A tyrosine on a helix of the target, a bacterial HTH MerR-type domain-containing protein, lies where the CDR2 and CDR3 loops of the starting nanobody meet. All structures and binding effects described here are model predictions, and experiments might show otherwise.

Target sequence: MHESNSKLYYSIKEVSELTKLKPYVLRYWESEFPSLKPSKNRAGNRTYKQNDISVIFNIKKLLYDKKFTIKGAIEELKNASHEHSRVREVEERDKSVLHEVRNELNNILNELNRH

Starting nanobody: QVQLQESGGGLVQAGSSLRLACAATGSTSDLKVMGWYRQAPGKQRGMVAIILKNGIIDYADSVKGRFTISRDNAKNTVYLQMNSLKPEDTATYYCHANKNVLPPEYFPGDNYWGQGTQVTVSS

Predicted starting complex, target first:
């Protein structure tokens, strides 16, 4: 887990220092990992946001700590993205159900009070 | 296995040029990285230039604008053109090849090194 700071944009050199990865490794991962797409400024220099840095640390964990191949790490990141989407979709459905249940209880209370 | 054979080192005067070559033989089809590292006496071995199979190139700051790395994929050979040489460039230059892009310490069995060639730049 990297330490957060208030900076909005990071250069490739700053990211290299934060992640302990050489700039050519960062550029290579960009070419290999669909989930790593930092913006480029008008001069063509990469600008990284916090989300980009988080993705880089996730890739590093998969390759270094969990010993995934690059292909395996790409697939693992895709599977993790799908699981997060499924969890969020379930949470939104649960909130909708709770709202509907609350409305139905209020309707029942209104009916009871008329009598 | 991969074997690396360097050539082109020597003794030159400051301001001169040298061209290093490194031929790779053996199981070379999956080499993703080739490049050059150097080590001066009393210093740690450091990256000079690398070139990836997909065309990504990187240089150490100290050699940018003076050194040019190139790769001949048909010959599995990497070249380092060293211009405007300085006494600080004096070192043993090692050819490096890797089947992975990660630094050498993470996949030691996929790293290959040449025996080194001496470059000496006199003032």

Residues are numbered sequentially along each chain, not by an antibody scheme, and the tyrosine is target Tyr24. At the start, CDR2 rests against the target's Tyr24, Arg27 and Tyr28 and forms a hydrogen bond with its Ser31. CDR3 also covers both tyrosines and extends to the target's Val25, Trp29 and Tyr64. All mutations are in the binder.

## Mutant 1: I50V+Y106E

Ile50 in CDR2 lies against target Tyr24, and Tyr106 in CDR3 against target Tyr64. Changing them to valine and glutamate is expected to help, and the mutant becomes the best design so far. Val50 keeps its partner and Glu106 meets target Lys20, while binder Met47 and Phe107 settle onto target Tyr24 and Tyr64, respectively. An acid may suit this lysine-rich edge, but neither mutation can be credited alone.

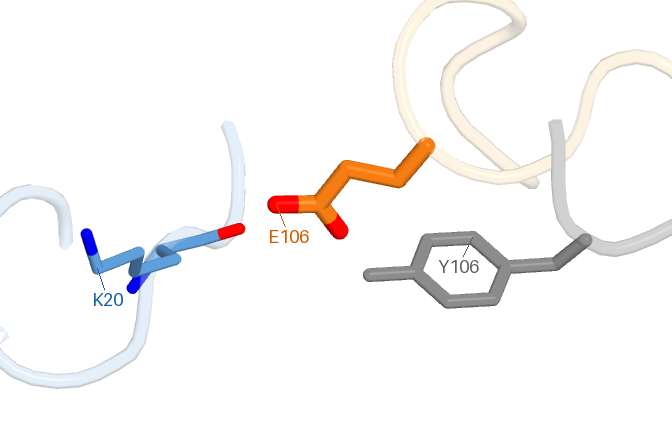
Y106E near target Lys20, with the old binder laid onto the new pose, the old side chain gray, the new one orange and the target residue blue. Dashes in these pictures mark polar contacts in a single prediction; a bond that most other predictions lack is treated as absent in the text.

## Mutant 2: V50A

V50A trims the side chain resting on target Tyr24 to a methyl group. This is expected to hurt badly, so Val50 stays. The mutant cannot be placed reliably on the target, perhaps because alanine leaves a gap beside the ring.

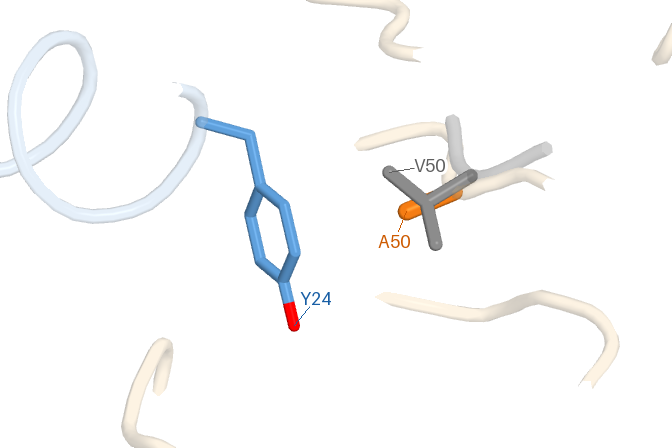
V50A beside target Tyr24.

## Mutant 3: K32M

Lys32 in CDR1, which only grazes target Tyr28, becomes methionine. Little change in binding is expected, and the lysine is retained. Met32 makes fuller contact with the ring, which suggests that extra nonpolar contact at this spot is worth little.

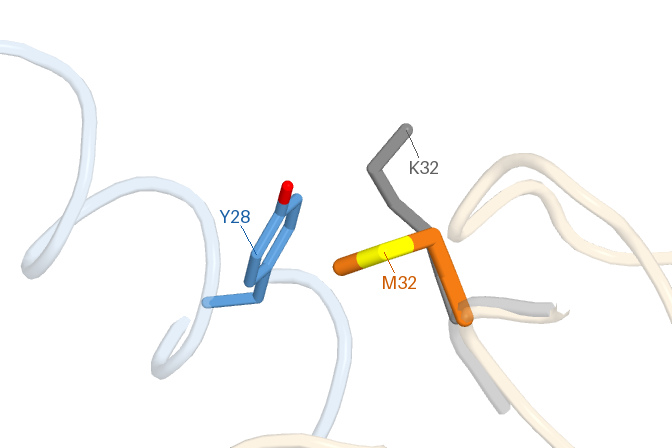
K32M beside target Tyr28.

## Mutant 4: V101I+P103G

In CDR3, Val101 covers target Tyr24, Val25 and Tyr28, while Pro103 leans on target Lys22 and Val25. Replacing them with isoleucine and glycine is expected to hurt, and both mutations are dropped. Of those partners, Ile101 keeps only Tyr28, and Gly103 merely brushes Tyr24. Added bulk at 101 or a looser backbone at 103 could unseat the loop.

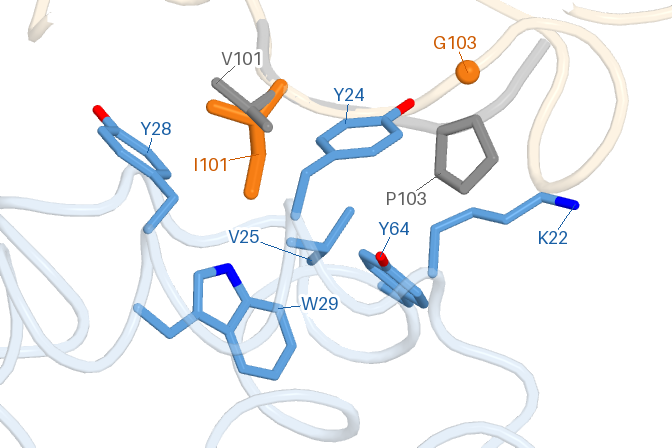
V101I+P103G among target Lys22, Tyr24, Val25, Tyr28, Trp29 and Tyr64.

## Mutant 5: L102R

Arginine replaces Leu102 in CDR3, which now has only glancing contact with target Tyr24 and Tyr64. The mutation is expected to help and is carried forward. Arg102 makes similarly faint contact, with target Tyr24 and Leu63, so the contacts do not explain the gain. A long polar side chain may suit a loosely packed position better than leucine does.

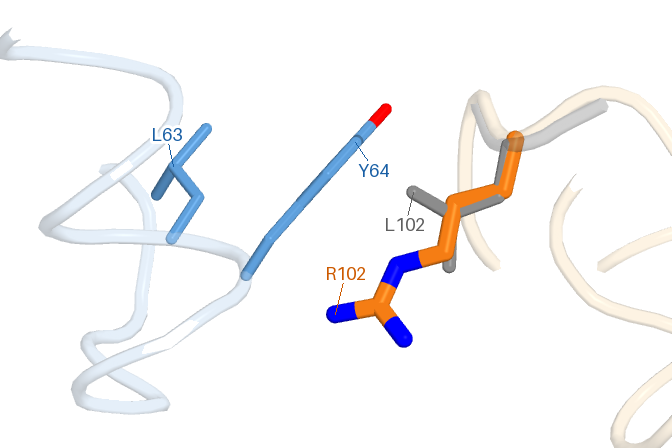
L102R near target Leu63 and Tyr64.

## Mutant 6: I56L

Ile56 in CDR2 spans target Tyr24, Arg27 and Tyr28, and I56L swaps it for its isomer. The swap is expected to hurt severely and is rejected. No dependable binding arrangement emerges. Since size and hydrophobicity hardly change, the likely cause is shape: isoleucine branches next to the backbone, and leucine one carbon farther out.

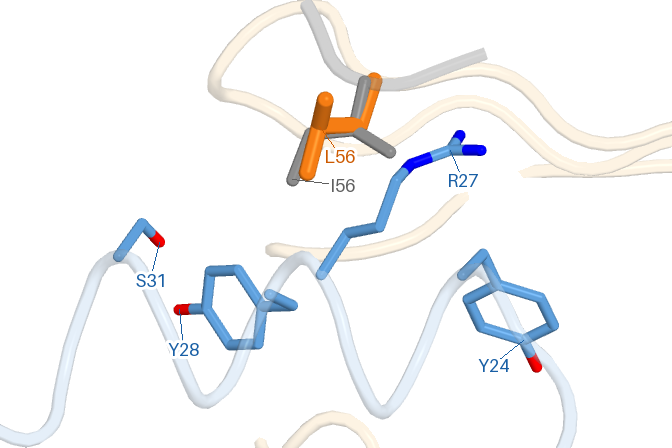
I56L with target Tyr24, Arg27, Tyr28 and Ser31.

## Mutant 7: P103D

P103D puts an acid in place of the proline that rests on target Lys22 and Val25. It is expected to help, and it joins the best design so far. Asp103 lies against target Lys22 and Tyr24, forming a salt bridge with the first and a hydrogen bond with the second. Binder Met47, Arg102 and Glu106 gain contact with target Lys22, Tyr64 and Leu21, respectively, while binder Val101 leaves target Val25. The benefit could come from the polar bonds or from the loop resettling without proline.

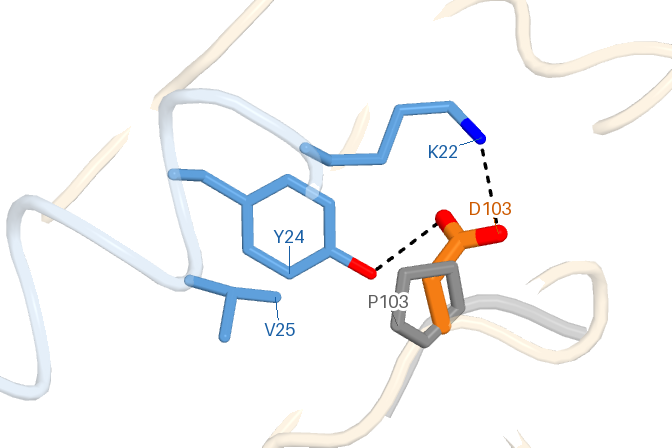
P103D with target Lys22, Tyr24 and Val25.

## Mutant 8: D103S

Serine replaces Asp103, removing the carboxylate bonded to target Lys22 and Tyr24. Predicted binding stays about level, and the aspartate remains. Ser103 only skims those residues. Binder Glu106 trades its contacts with target Leu21 and Lys22 for a salt bridge to target Lys60, and binder Val101 regains target Val25. The aspartate's bonds thus seem replaceable, and a small polar residue may be enough.

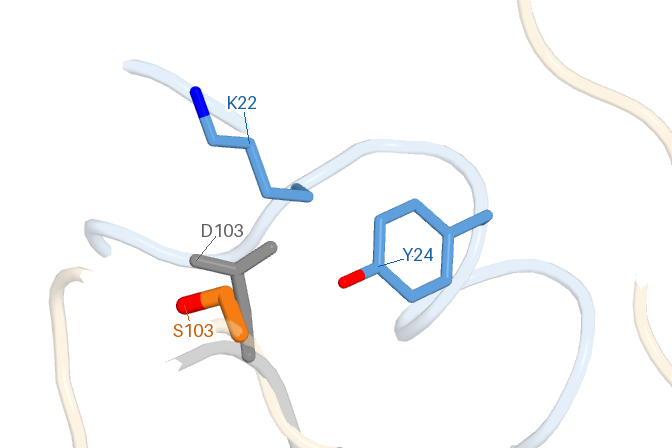
D103S beside target Lys22 and Tyr24.

## Mutant 9: I56Y

I56Y introduces an aromatic ring where isoleucine nestles among target Tyr24, Arg27 and Tyr28. This is expected to hurt greatly, so Ile56 is kept. Tyr56 loses target Tyr28, the backbone of binder Ile57 no longer bonds to target Arg27, and binder Asp58 leaves target Tyr24. The ring probably pushes CDR2 out of register, and new CDR3 backbone bonds to target Trp29 and Tyr64 do not make up for it.

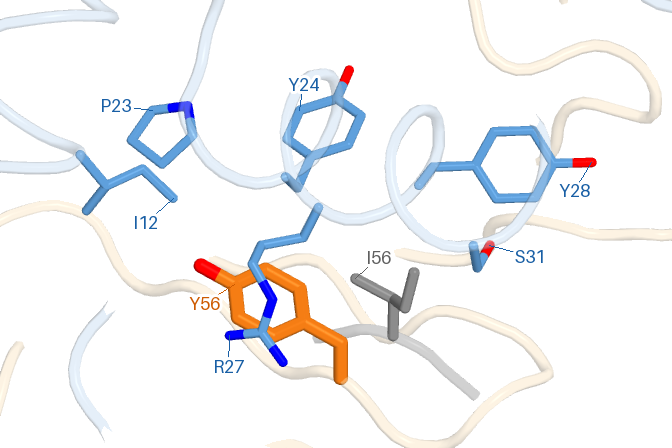
I56Y among target Ile12, Pro23, Tyr24, Arg27, Tyr28 and Ser31.

## Mutant 10: V50Y

Val50, in contact with target Tyr24, is enlarged to tyrosine. The change is expected to hurt badly and is discarded. No credible complex is predicted. Taken with the alanine result, this suggests a space that needs filling but cannot take a ring.

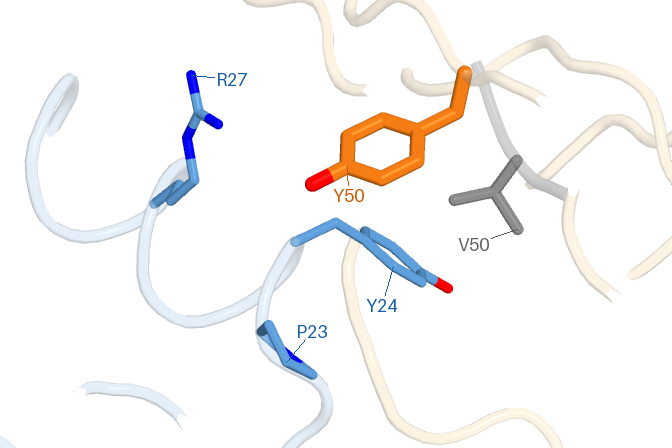
V50Y with target Pro23, Tyr24 and Arg27.

## Mutant 11: D58S+R102I

Asp58 in CDR2 touches target Tyr24 and hydrogen-bonds to its backbone, while Arg102 lies along target Tyr64 and bonds to the backbone of target Leu63. Together, serine and isoleucine are expected to hurt severely, and neither is adopted. Both keep their tyrosine contacts, and the Ile102 backbone bonds to target Tyr24, but the original hydrogen bonds vanish and binder Asp103 loses its hold on that tyrosine. These losses may explain the result, though the two mutations cannot be separated.

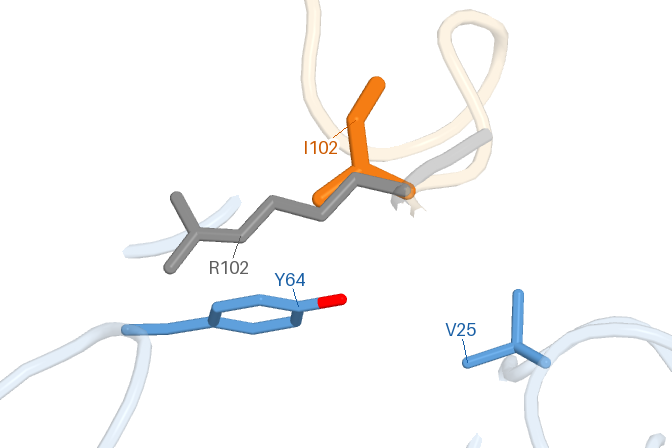
R102I near target Val25 and Tyr64, with the old binder laid onto the new pose.

## Mutant 12: I56D

Aspartate takes the place of Ile56 against target Tyr24, Arg27 and Tyr28. It is expected to hurt greatly, leaving the best design so far unchanged. The binder finds no well-defined position. Although target Arg27 offers an opposite charge, burying a carboxylate beside aromatic rings probably costs more than that pairing could return.

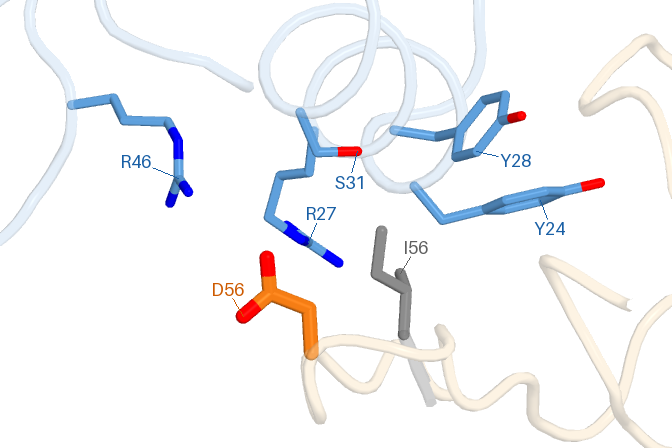
I56D among target Tyr24, Arg27, Tyr28, Ser31 and Arg46.

## Mutant 13: F107Y

F107Y adds a hydroxyl to the CDR3 ring that sits against target Tyr64. The expected effect is neutral, and Phe107 stays. Tyr107 preserves that contact and forms a hydrogen bond with target Lys67, which may add little because both groups can bond to water instead.

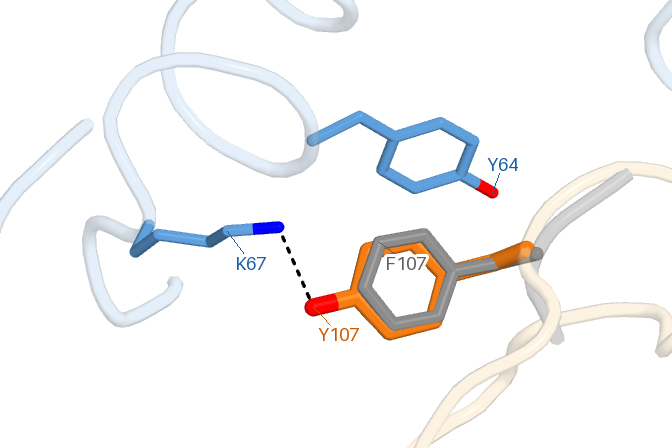
F107Y beside target Tyr64 and Lys67.

## Mutant 14: V50I+V101I

Val50 touches target Tyr24, Val101 touches target Tyr24 and Tyr28, and each grows by a carbon. The pair is expected to hurt badly, so both valines remain. The mutant has no trustworthy placement. Because the starting design accommodates Ile50, crowding from Ile101, or from both together, is a plausible cause.

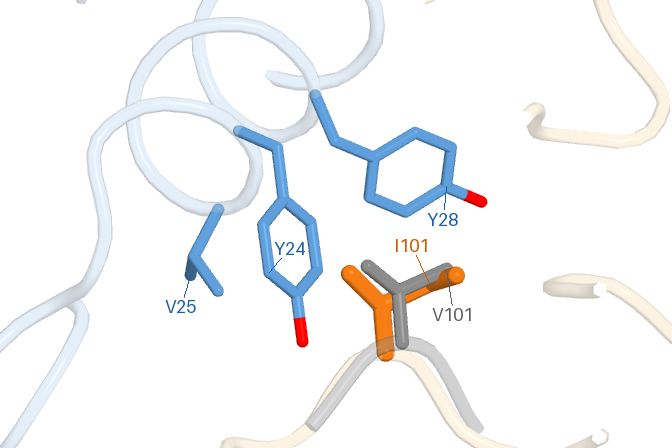
V101I with target Tyr24, Val25 and Tyr28.

## Mutant 15: V33K

Lysine replaces Val33 in CDR1, which scarcely reaches target Tyr24. This is expected to help, and the mutant becomes the best design so far. Lys33 lies against the tyrosine, although binder Met47 loses contact with target Lys22 and binder Asp103 loses its salt bridge to it. The longer side chain probably helps enclose the ring.

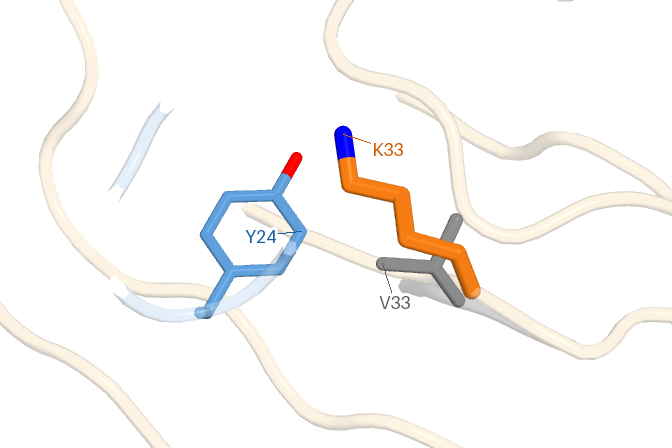
V33K beside target Tyr24.

## Mutant 16: D103G+F107G

Asp103 contacts target Lys22 and Tyr24, and Phe107 rests on target Tyr64 and Lys67. Removing both side chains is expected to hurt, and the mutant is set aside. Gly103 bonds to target Tyr24 through its backbone, while Gly107 makes no lasting contact. Lost packing or a more flexible CDR3 could be responsible.

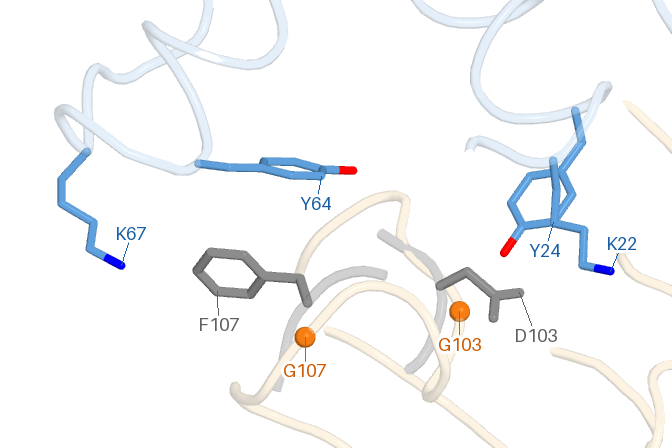
D103G+F107G with target Lys22, Tyr24, Tyr64 and Lys67.

## Mutant 17: L52E+F107Y

Leu52 in CDR2 bridges target Tyr24 and Tyr28, while Phe107 meets target Tyr64 and Lys67. Glutamate and tyrosine in their places are expected to hurt severely and are not kept. The complex cannot be modelled with confidence. F107Y alone is neutral in an earlier background, so the likelier cause is the charge that L52E brings to the aromatic patch.

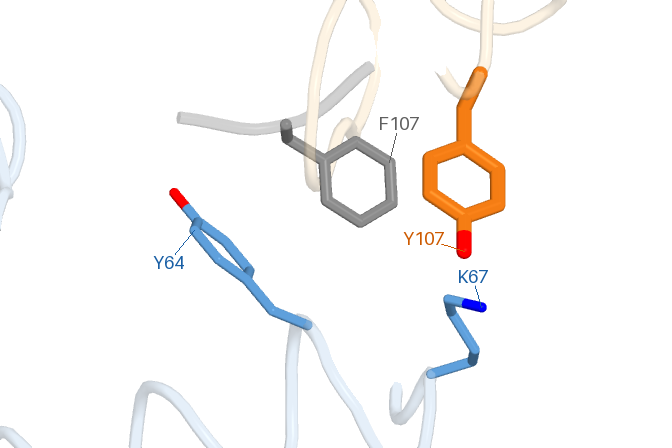
F107Y near target Tyr64 and Lys67, with the mutant laid onto the earlier design's pose.

## Mutant 18: N54I

Asn54 in CDR2, now in light contact with target Tyr28 and Ser31, becomes isoleucine. No appreciable change is expected, so the asparagine stays. Ile54 settles on target Tyr28 and binder Asp61 forms a salt bridge with target Lys13, but binder Arg102 loses its bond to the backbone of target Leu63. The gains and the loss may cancel.

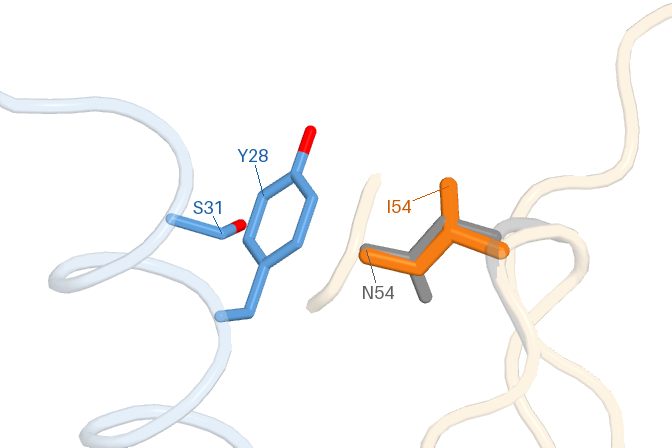
N54I beside target Tyr28 and Ser31.

## Mutant 19: I57T+D58I

In CDR2, Ile57 bonds through its backbone to target Arg27, and Asp58 sits against target Tyr24. Changing them to threonine and isoleucine is expected to hurt greatly, and both mutations are rejected. No reliable bound structure is available to show why. Asp58 is also replaced in mutant 11, which hints that it matters, but neither mutant isolates it.

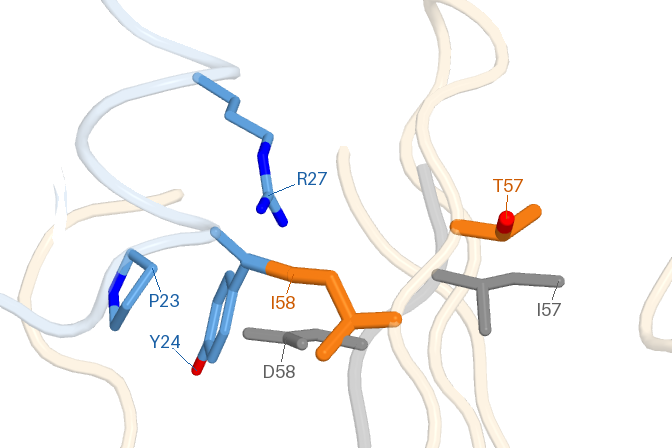
I57T+D58I with target Pro23, Tyr24 and Arg27.

## The final design

The best design overall is mutant 15, which carries V33K+I50V+L102R+P103D+Y106E. It is predicted to bind far better than the starting nanobody, and its interface is modelled with confidence.

Final sequence: QVQLQESGGGLVQAGSSLRLACAATGSTSDLKKMGWYRQAPGKQRGMVAVILKNGIIDYADSVKGRFTISRDNAKNTVYLQMNSLKPEDTATYYCHANKNVRDPEEFPGDNYWGQGTQVTVSS

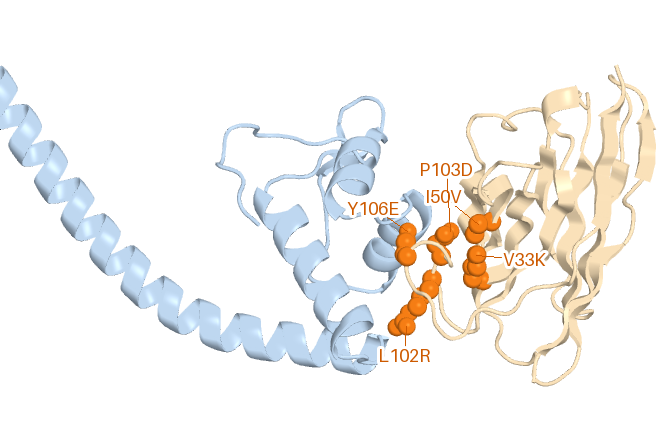
The whole final complex, with the target pale blue, the binder pale orange and the side chains that differ from the start as orange spheres.

## What this target wants from a binder

The predictions favor a close-fitting, largely aliphatic surface around target Tyr24 and Tyr28. Binder Val50, Leu52, Ile56 and Val101 supply it, with Lys33, Asp58 and framework Met47 also surrounding target Tyr24, and the backbone of binder Ile57 bonding to target Arg27. The clearest preferences are for isoleucine at 56 and a valine-sized side chain at 50. Support for Leu52, Asp58 and Val101 comes only from paired mutations.

Toward the rim, the predictions favor a mostly polar CDR3. Arg102 reaches the backbone of target Leu63, and aspartate or serine serves at 103. Binder Glu105 forms a salt bridge with target Lys22, while binder Glu106 bonds to that lysine's backbone and to target Tyr64. Either phenylalanine or tyrosine at 107 can cover target Tyr64.

The predictions argue against alanine or tyrosine at 50, against reshaping, enlarging or charging Ile56, and, less directly, against an acid at 52, extra bulk at 101 or glycines at the CDR3 contact positions. Added contacts from positions 32, 54 and 107 bring no expected gain.